User: The target is a DUF402 domain-containing protein.

Target sequence: MTYQRSQAKDHAYPIELPFWQAPNDDIVIKSKGDTLTAYCKIWYKPAKYSKFTGIFEFSNVWAMHFERNKQCAYYSHCDSDDFNSCYWVIPESSWLEQLVNERQSHFPNWQQYDRGDYWHYIIQSHSFYVEVIAKQIKISKKQLKGIF

Starting minibinder: MKLVLLFSFELIDEKETINFYKEIEENEYWFEITDENGKLLKRKIYDAKTGKLLKKEKFPKSQ

Structure prediction before any mutation:
């Protein structure tokens, strides 16, 4: 399946965060069970690194996709405010639809055992592109030692 | 107006909640930030067909 067929359906909406994700730095991703935690460097204003680390904690993760050099113009320019937006949601996700259809073809009643809604999230910068299918996310910042 | 909550999540340090809604009658997505008492701080409204921002509102938290 090509991503071009689903672009009109796969609109990404930016979620404004109270910090700037640093645009040219690495991301650290850790998984444990069905939890995936992403750590990024953040700015407190343009080009000024915060002492805090930005933290995206995803729970009930179904799938994750990472690319180092993905360029996606329609995501990066969708409604950027004063902050450099790095966090997006795709409420009408073809990827999630494919995952659901595949699971239903093997397990028709799977939803009885896996309740709640999954959502398609994106964390993007100039250096990385991460997509996560998960039920929940918590966003915070902490002063962390040695994470990068 | 008929809003359906799709998901929400917390900005832990700010003690704020982000709520994402589908507005069914106008076919829109509404993004709202509320404080710990449920007071609206910010709203963005997007056209669900085009993805374009239609309206942005900010509300003062306190005087």
């Amino acid at each position: 399946m090509t991503y071009q067929r689903s672009q009109a359906k796969d609109h990404a909406y930016p979620i404004e965060l109270p910090f700037w994700q640093a645009p040219n730095d690495d991301i650290v991703i850790k998984s444990k069970g069905d939890t995936l935690t992403a750590y990024c460097k953040i700015w407190y204003k343009p080009a000024k690194y915060s002492k805090f680390t930005g933290i995206f904690e995803f729970s009930n993760v179904w799938a994750m996709h990472f690319e180092r050099n993905k360029q996606c113009a329609y995501y990066s320019h969708c409604d950027s405010d004063d902050f450099n937006s790095c966090y997006w949601v795709i409420p009408e996700s073809s990827w999630l639809e494919q995952l659901v259809n595949e699971r239903q073809s093997h397990f028709p009643n799977w939803q009885q055992y896996d309740r709640g809604d999954y959502w398609h999230y994106i964390i993007q910068s100039h250096s990385f592109y991460v997509e996560v299918i998960a039920k929940q996310i918590k966003i915070s910042k902490k002063q962390l030692k040695g994470i990068f | 107006m008929k809003l359906v909550l799709l998901f929400s999540f917390e900005l832990i340090d700010e003690k704020e909640t982000i709520n994402f809604y589908k507005e069914i009658e106008e076919n829109e997505y509404w993004f709202e930030i509320t404080d710990e008492n449920g007071k609206l701080l910010k709203r963005k409204i997007y056209d669900a067909k085009t993805g374009k921002l239609l309206k942005k509102e900010k509300f003062p938290k306190s005087q």

All structures, and all verdicts on whether binding rises, falls or holds, are computed rather than measured. What does Ile18→His do in the binder's second strand?

Expert: Ile18 rests against target Ile15. The modelled interaction stays about the same, so the start remains the working design. Histidine only grazes target Glu16, and binder Ile12 and Asp13 lose their contacts with target Ile139, Ser140 and Lys141. The contacts don't explain why these losses are tolerated.

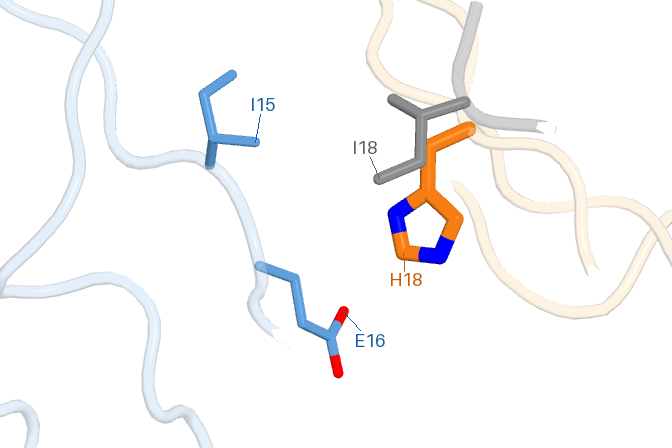
Ile18→His near target Ile15 and Glu16, with the old side chain gray, the new one orange and target residues blue. Here and below, any dashes link polar atoms that lie close in one sampled model; the discussion ignores those that don't recur across predictions.

User: What about Asp13→Thr, in the loop after strand 1?

Expert: Asp13 hydrogen-bonds to the backbone of target Lys141. The calculation has no real preference. Threonine keeps that bond, which may be why, and also leans against Lys141. Binder Phe31 takes over from Phe20 against target Tyr13 and Val89.

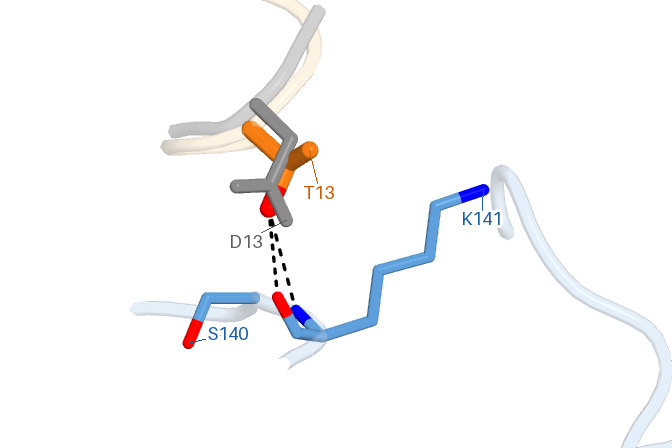
Asp13→Thr beside target Ser140 and Lys141.

User: And Phe7→Met, in strand 1?

Expert: Phe7 lies against target Val89, Trp119 and Tyr121. Predicted binding hardly changes. Methionine retains both aromatic partners while binder Phe31 reaches Val89, so a flexible nonpolar side chain seems an adequate substitute.

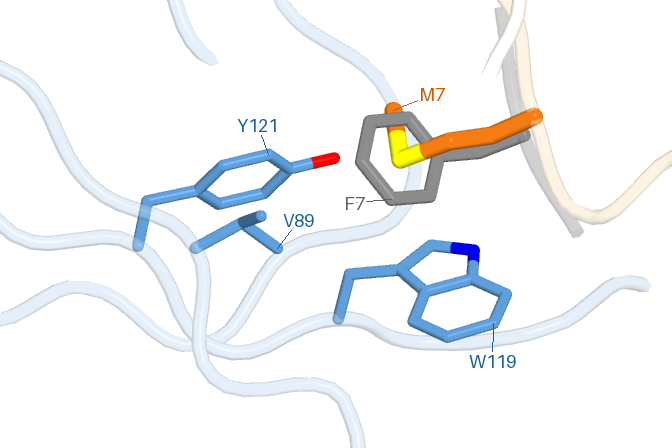
Phe7→Met with target Val89, Trp119 and Tyr121.

User: How does Asp13→Asn fare?

Expert: This again replaces the aspartate bonded to target Lys141's backbone. The modelled interaction gets stronger, and this becomes the working design. Asparagine makes the same bond, so the contacts leave the gain unexplained. Removing the charge is unlikely to be the whole reason, since threonine did that too.

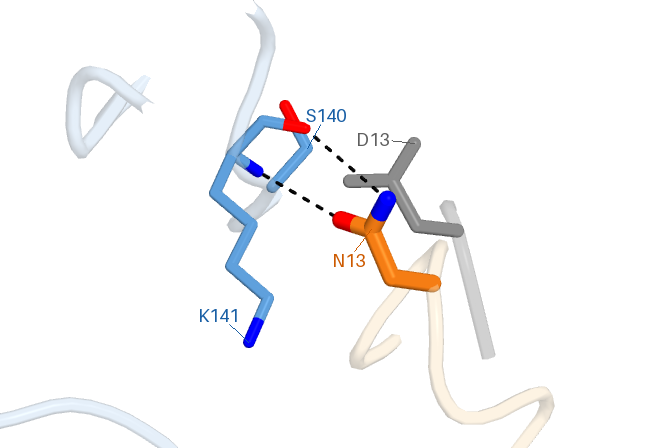
Asp13→Asn beside target Ser140 and Lys141.

User: What happens with Leu11→Lys, in strand 1?

Expert: Leu11 nestles against target Pro18 and Ile139. The mutation is heavily disfavored by the calculation and is dropped. The binder can no longer be placed reliably, so its new contacts are unknown. A plausible cause is the cost of stripping water from a charged group to fit it between nonpolar residues.

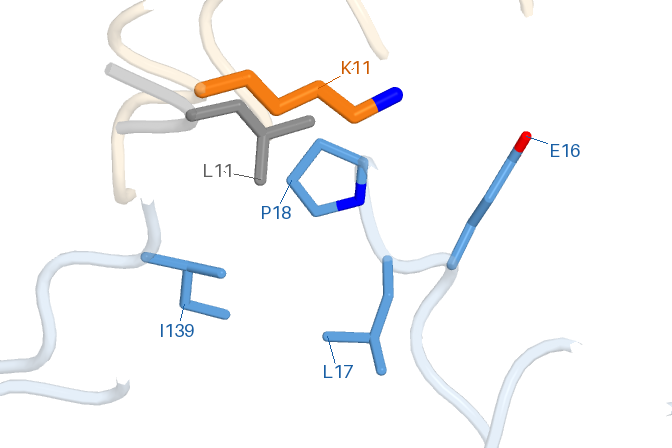
Leu11→Lys with target Glu16, Leu17, Pro18 and Ile139.

User: What about Phe7→Tyr?

Expert: The original ring contacts target Val89, Trp119 and Tyr121. With tyrosine the modelled interaction gets weaker, so Phe7 stays. The Tyr121 contact disappears, and binder Phe9 loses target Ile15. Since methionine was tolerated, the added hydroxyl probably suits this hydrophobic patch poorly.

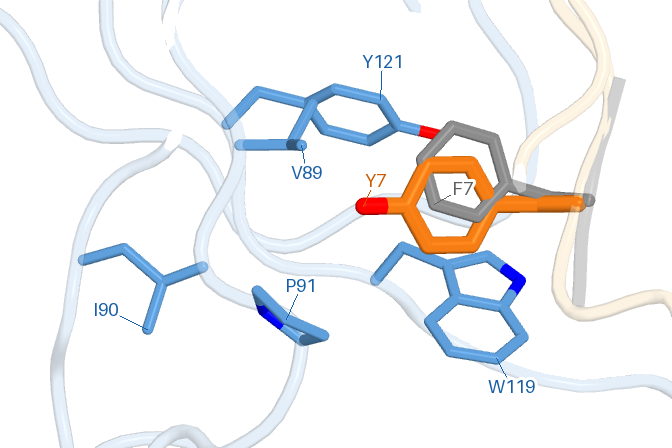
Phe7→Tyr among target Val89, Pro91, Trp119 and Tyr121.

User: And Lys42→Glu, in strand 4?

Expert: Lys42 forms a salt bridge with target Glu16. The calculation rates the two designs about equally, and lysine stays. Glutamate puts like charges close together, and binder Phe7 loses target Tyr121. Surrounding water may screen the charges enough that the pairing matters little.

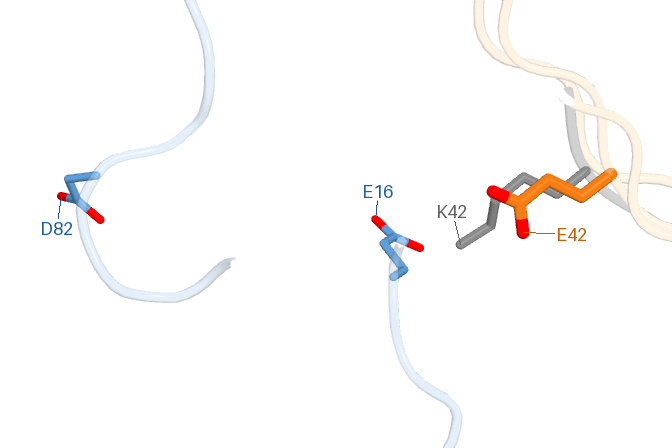
Lys42→Glu near target Glu16 and Asp82.

User: What does Phe9→Ile do in strand 1?

Expert: Phe9 touches target Ile15, Tyr87, Ile137 and Ile139. This mutation is favored by the calculation and joins Asn13 in the working design. Ile9 gives up Tyr87 but keeps the isoleucines. Binder Glu10 now lies against target Lys138, and binder Lys49 gains a backbone hydrogen bond with target Ala8. A smaller, β-branched residue is well suited to a strand and may let this one settle more closely.

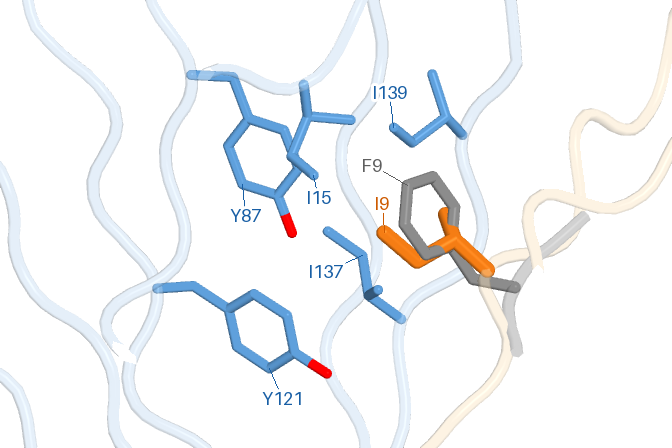
Phe9→Ile among target Ile15, Tyr87, Ile137 and Ile139.

User: How about Ile33→Leu, in strand 3?

Expert: Ile33 only brushes target Glu16. Computed binding holds level, and the mutation is not kept. Leucine has no lasting target contact, suggesting a peripheral position. Elsewhere, binder Lys44 gains a salt bridge to Glu16, while binder Lys49 and Lys56 lose their links to target Ala8 and Asp81.

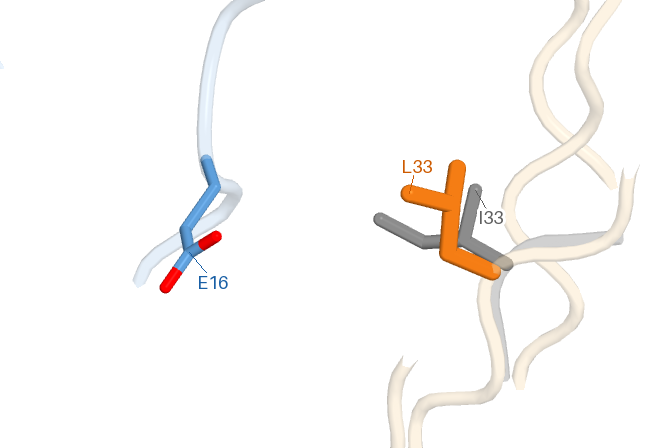
Ile33→Leu near target Glu16.

User: And Phe20→Val, in strand 2?

Expert: In the working design, Phe20 sits against target Pro91. The modelled interaction strengthens, so valine is carried forward. It makes no steady target contact itself. However, binder Ile18 meets target Ile15, binder Lys22 forms a salt bridge with target Glu92, and binder Lys49 trades its bond to target Ala8 for one to His11. Removing the bulky ring may let neighboring residues fit better.

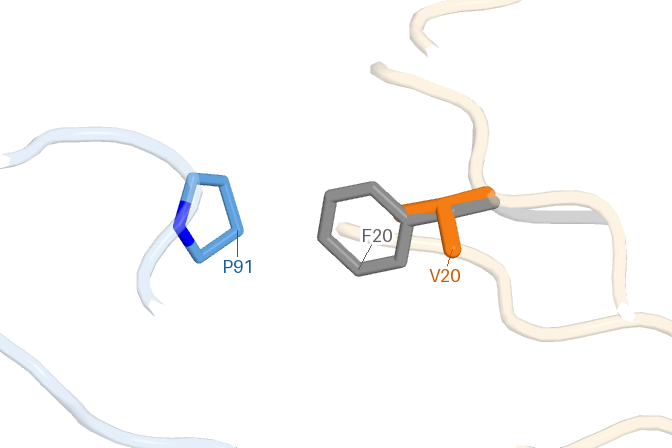
Phe20→Val beside target Pro91.

User: What comes of Lys44→Ser, in strand 4?

Expert: Lys44 pairs with the charge of target Glu16. The calculation is indifferent, and the working design stands. Serine has no stable partner, and binder Lys22 also loses its bridge to target Glu92, so neither pairing appears essential.

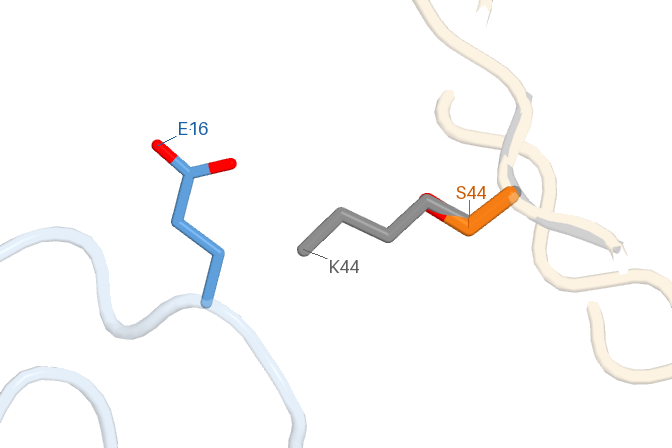
Lys44→Ser near target Glu16.

User: What about Lys42→His?

Expert: Lys42 also bridges to target Glu16. Predicted binding is essentially unchanged. Histidine makes no persistent contact, but binder Lys44 still pairs with Glu16, which may suffice.

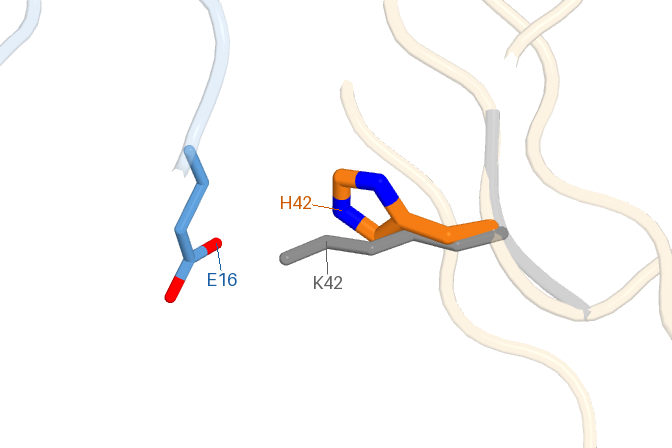
Lys42→His near target Glu16.

User: How does the loop mutation Gly51→His fare?

Expert: Gly51 skims target His11 and Tyr13. The change is neither favored nor disfavored, so glycine stays. The new ring contacts His11 and hydrogen-bonds to Tyr13. Those gains may be offset by losses: binder Lys22, Tyr46 and Lys49 let go of target Glu92, Pro14 and His11, respectively.

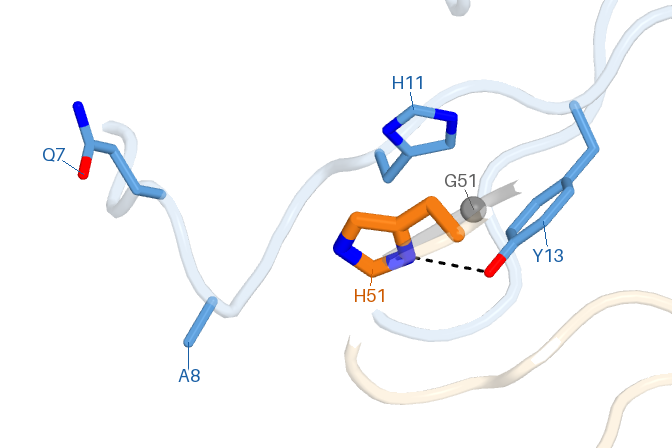
Gly51→His with target Gln7, Ala8, His11 and Tyr13.

User: And Asn13→Ser?

Expert: Asn13 now touches target Ser140 and bonds to the backbone of target Lys141. The modelled interaction is about as strong with serine, and asparagine is retained. Serine preserves the bond and touches Lys141, which gains a salt bridge from binder Glu14. Several small polar residues can apparently supply this hydrogen bond.

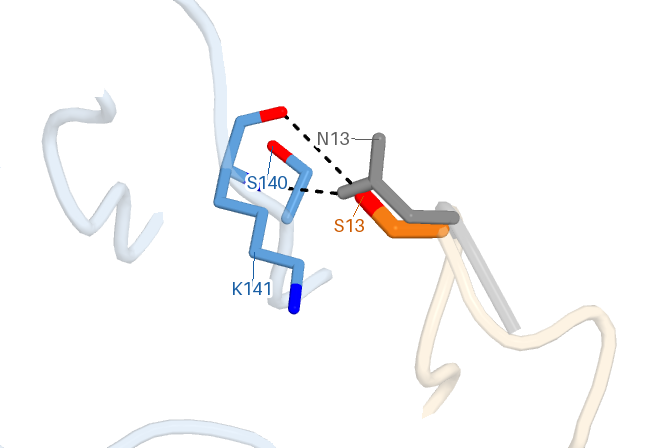
Asn13→Ser beside target Ser140 and Lys141.

User: What does Lys22→Tyr do in strand 2?

Expert: Lys22 has the salt bridge to target Glu92. The calculation finds little difference. Tyrosine just grazes target Gln7, binder Tyr29 loses Glu92, and binder Lys49 loses target His11. New hydrogen bonds from binder Asn27 and Ala48 to the backbone of target Ser6 and Ala8 may compensate.

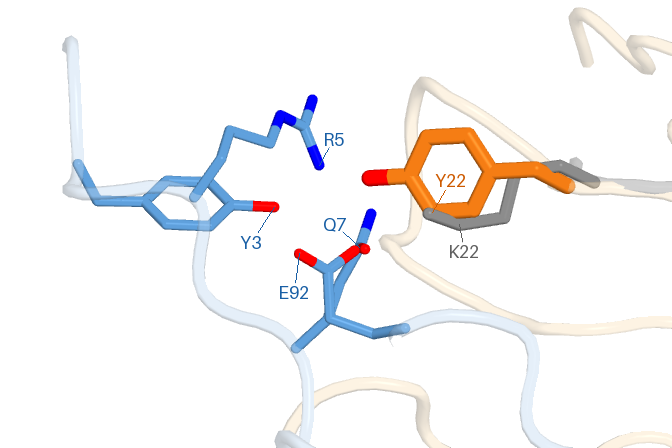
Lys22→Tyr with target Tyr3, Arg5, Gln7 and Glu92.

User: How about Ile12→Leu, in the loop after strand 1?

Expert: Ile12 lies along target Lys138, Ile139 and Ser140, sharing a backbone hydrogen bond with Ile139. Expected binding stays much the same. Leucine loses the packing against Ile139 but keeps the rest, including the backbone bond, which probably matters more than side-chain shape.

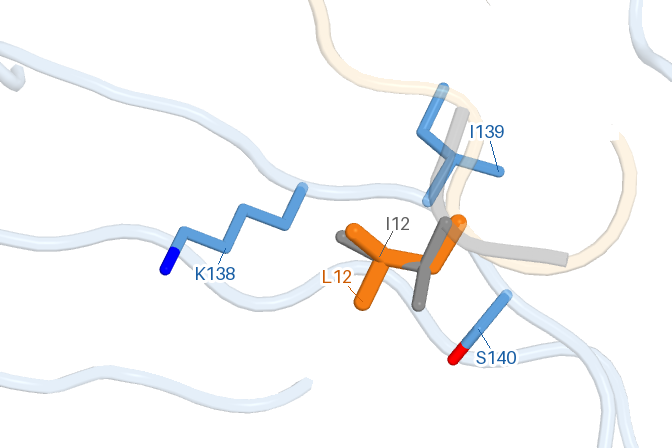
Ile12→Leu along target Lys138, Ile139 and Ser140.

User: And Asp47→Ser, in strand 4?

Expert: Asp47 scarcely reaches target Tyr13. The designs come out about even in the calculation. Ser47 gains a backbone hydrogen bond to Tyr13, perhaps worth little more than the bond to water it would replace.

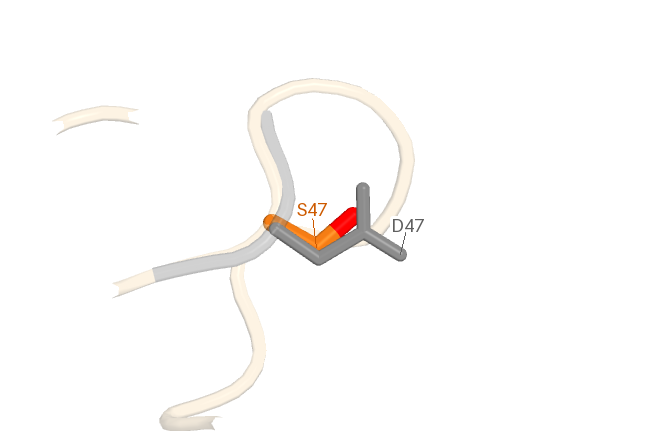
Asp47→Ser, with no target residue close enough to be drawn.

User: What happens with Lys42→Leu?

Expert: Lys42 is still paired with target Glu16. The modelled interaction holds steady, and lysine stays. Leucine rests against Glu16, binder Lys56 takes up the salt bridge, and binder Lys44 bonds to the backbone of target Pro14, while binder Lys22 loses target Glu92. With glutamate and histidine also tolerated, the charge at position 42 seems dispensable.

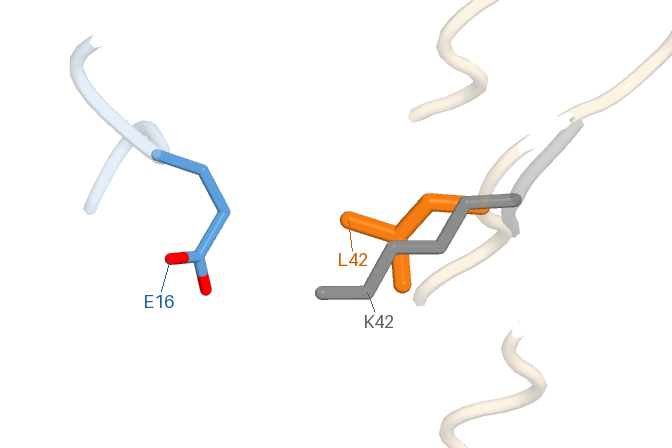
Lys42→Leu near target Glu16.

User: Which design comes out best, and what does this target want from a binder?

Expert: The best carries Phe9→Ile/Asp13→Asn/Phe20→Val, and the calculation strongly favors it over the start.

Its sequence: MKLVLLFSIELINEKETINVYKEIEENEYWFEITDENGKLLKRKIYDAKTGKLLKKEKFPKSQ

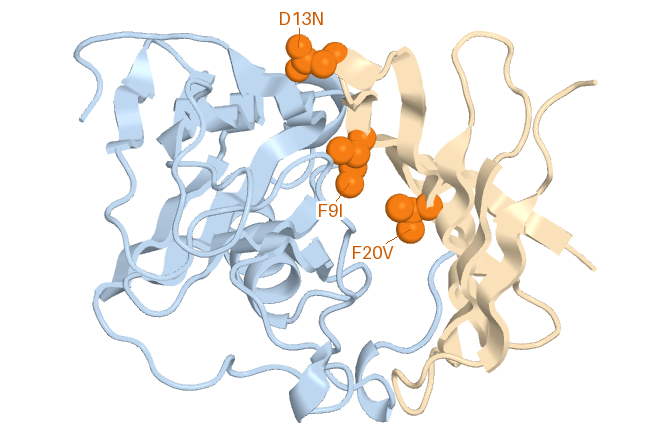
The final complex, with the target pale blue, the binder pale orange and side chains that differ from the start as orange spheres.

The predictions favor a nonpolar face on the binder's first strand. Leu6 and Phe7 cover the patch around target Trp119, Ile9 meets target Ile15, Ile137 and Ile139, and Leu11 lies against target Pro18 and Ile139. Isoleucine is preferred to phenylalanine at position 9, and methionine is acceptable at 7.

Backbone hydrogen bonds from binder Glu10 and Ile12 align this segment with target Ile139. Binder position 13 suits a small polar side chain that reaches the backbone of target Lys141, preferably asparagine or serine. Binder Tyr29, Phe31 and Tyr46 surround target Tyr13, though none was varied, and valine is favored over phenylalanine at binder position 20.

Individual salt bridges to target Glu16 and Glu92 appear optional, and extra hydrogen bonds at the rim bring no clear predicted gain. What the predictions warn against is polarity in the hydrophobic face: a hydroxyl on the ring at binder position 7 and, above all, a lysine at 11.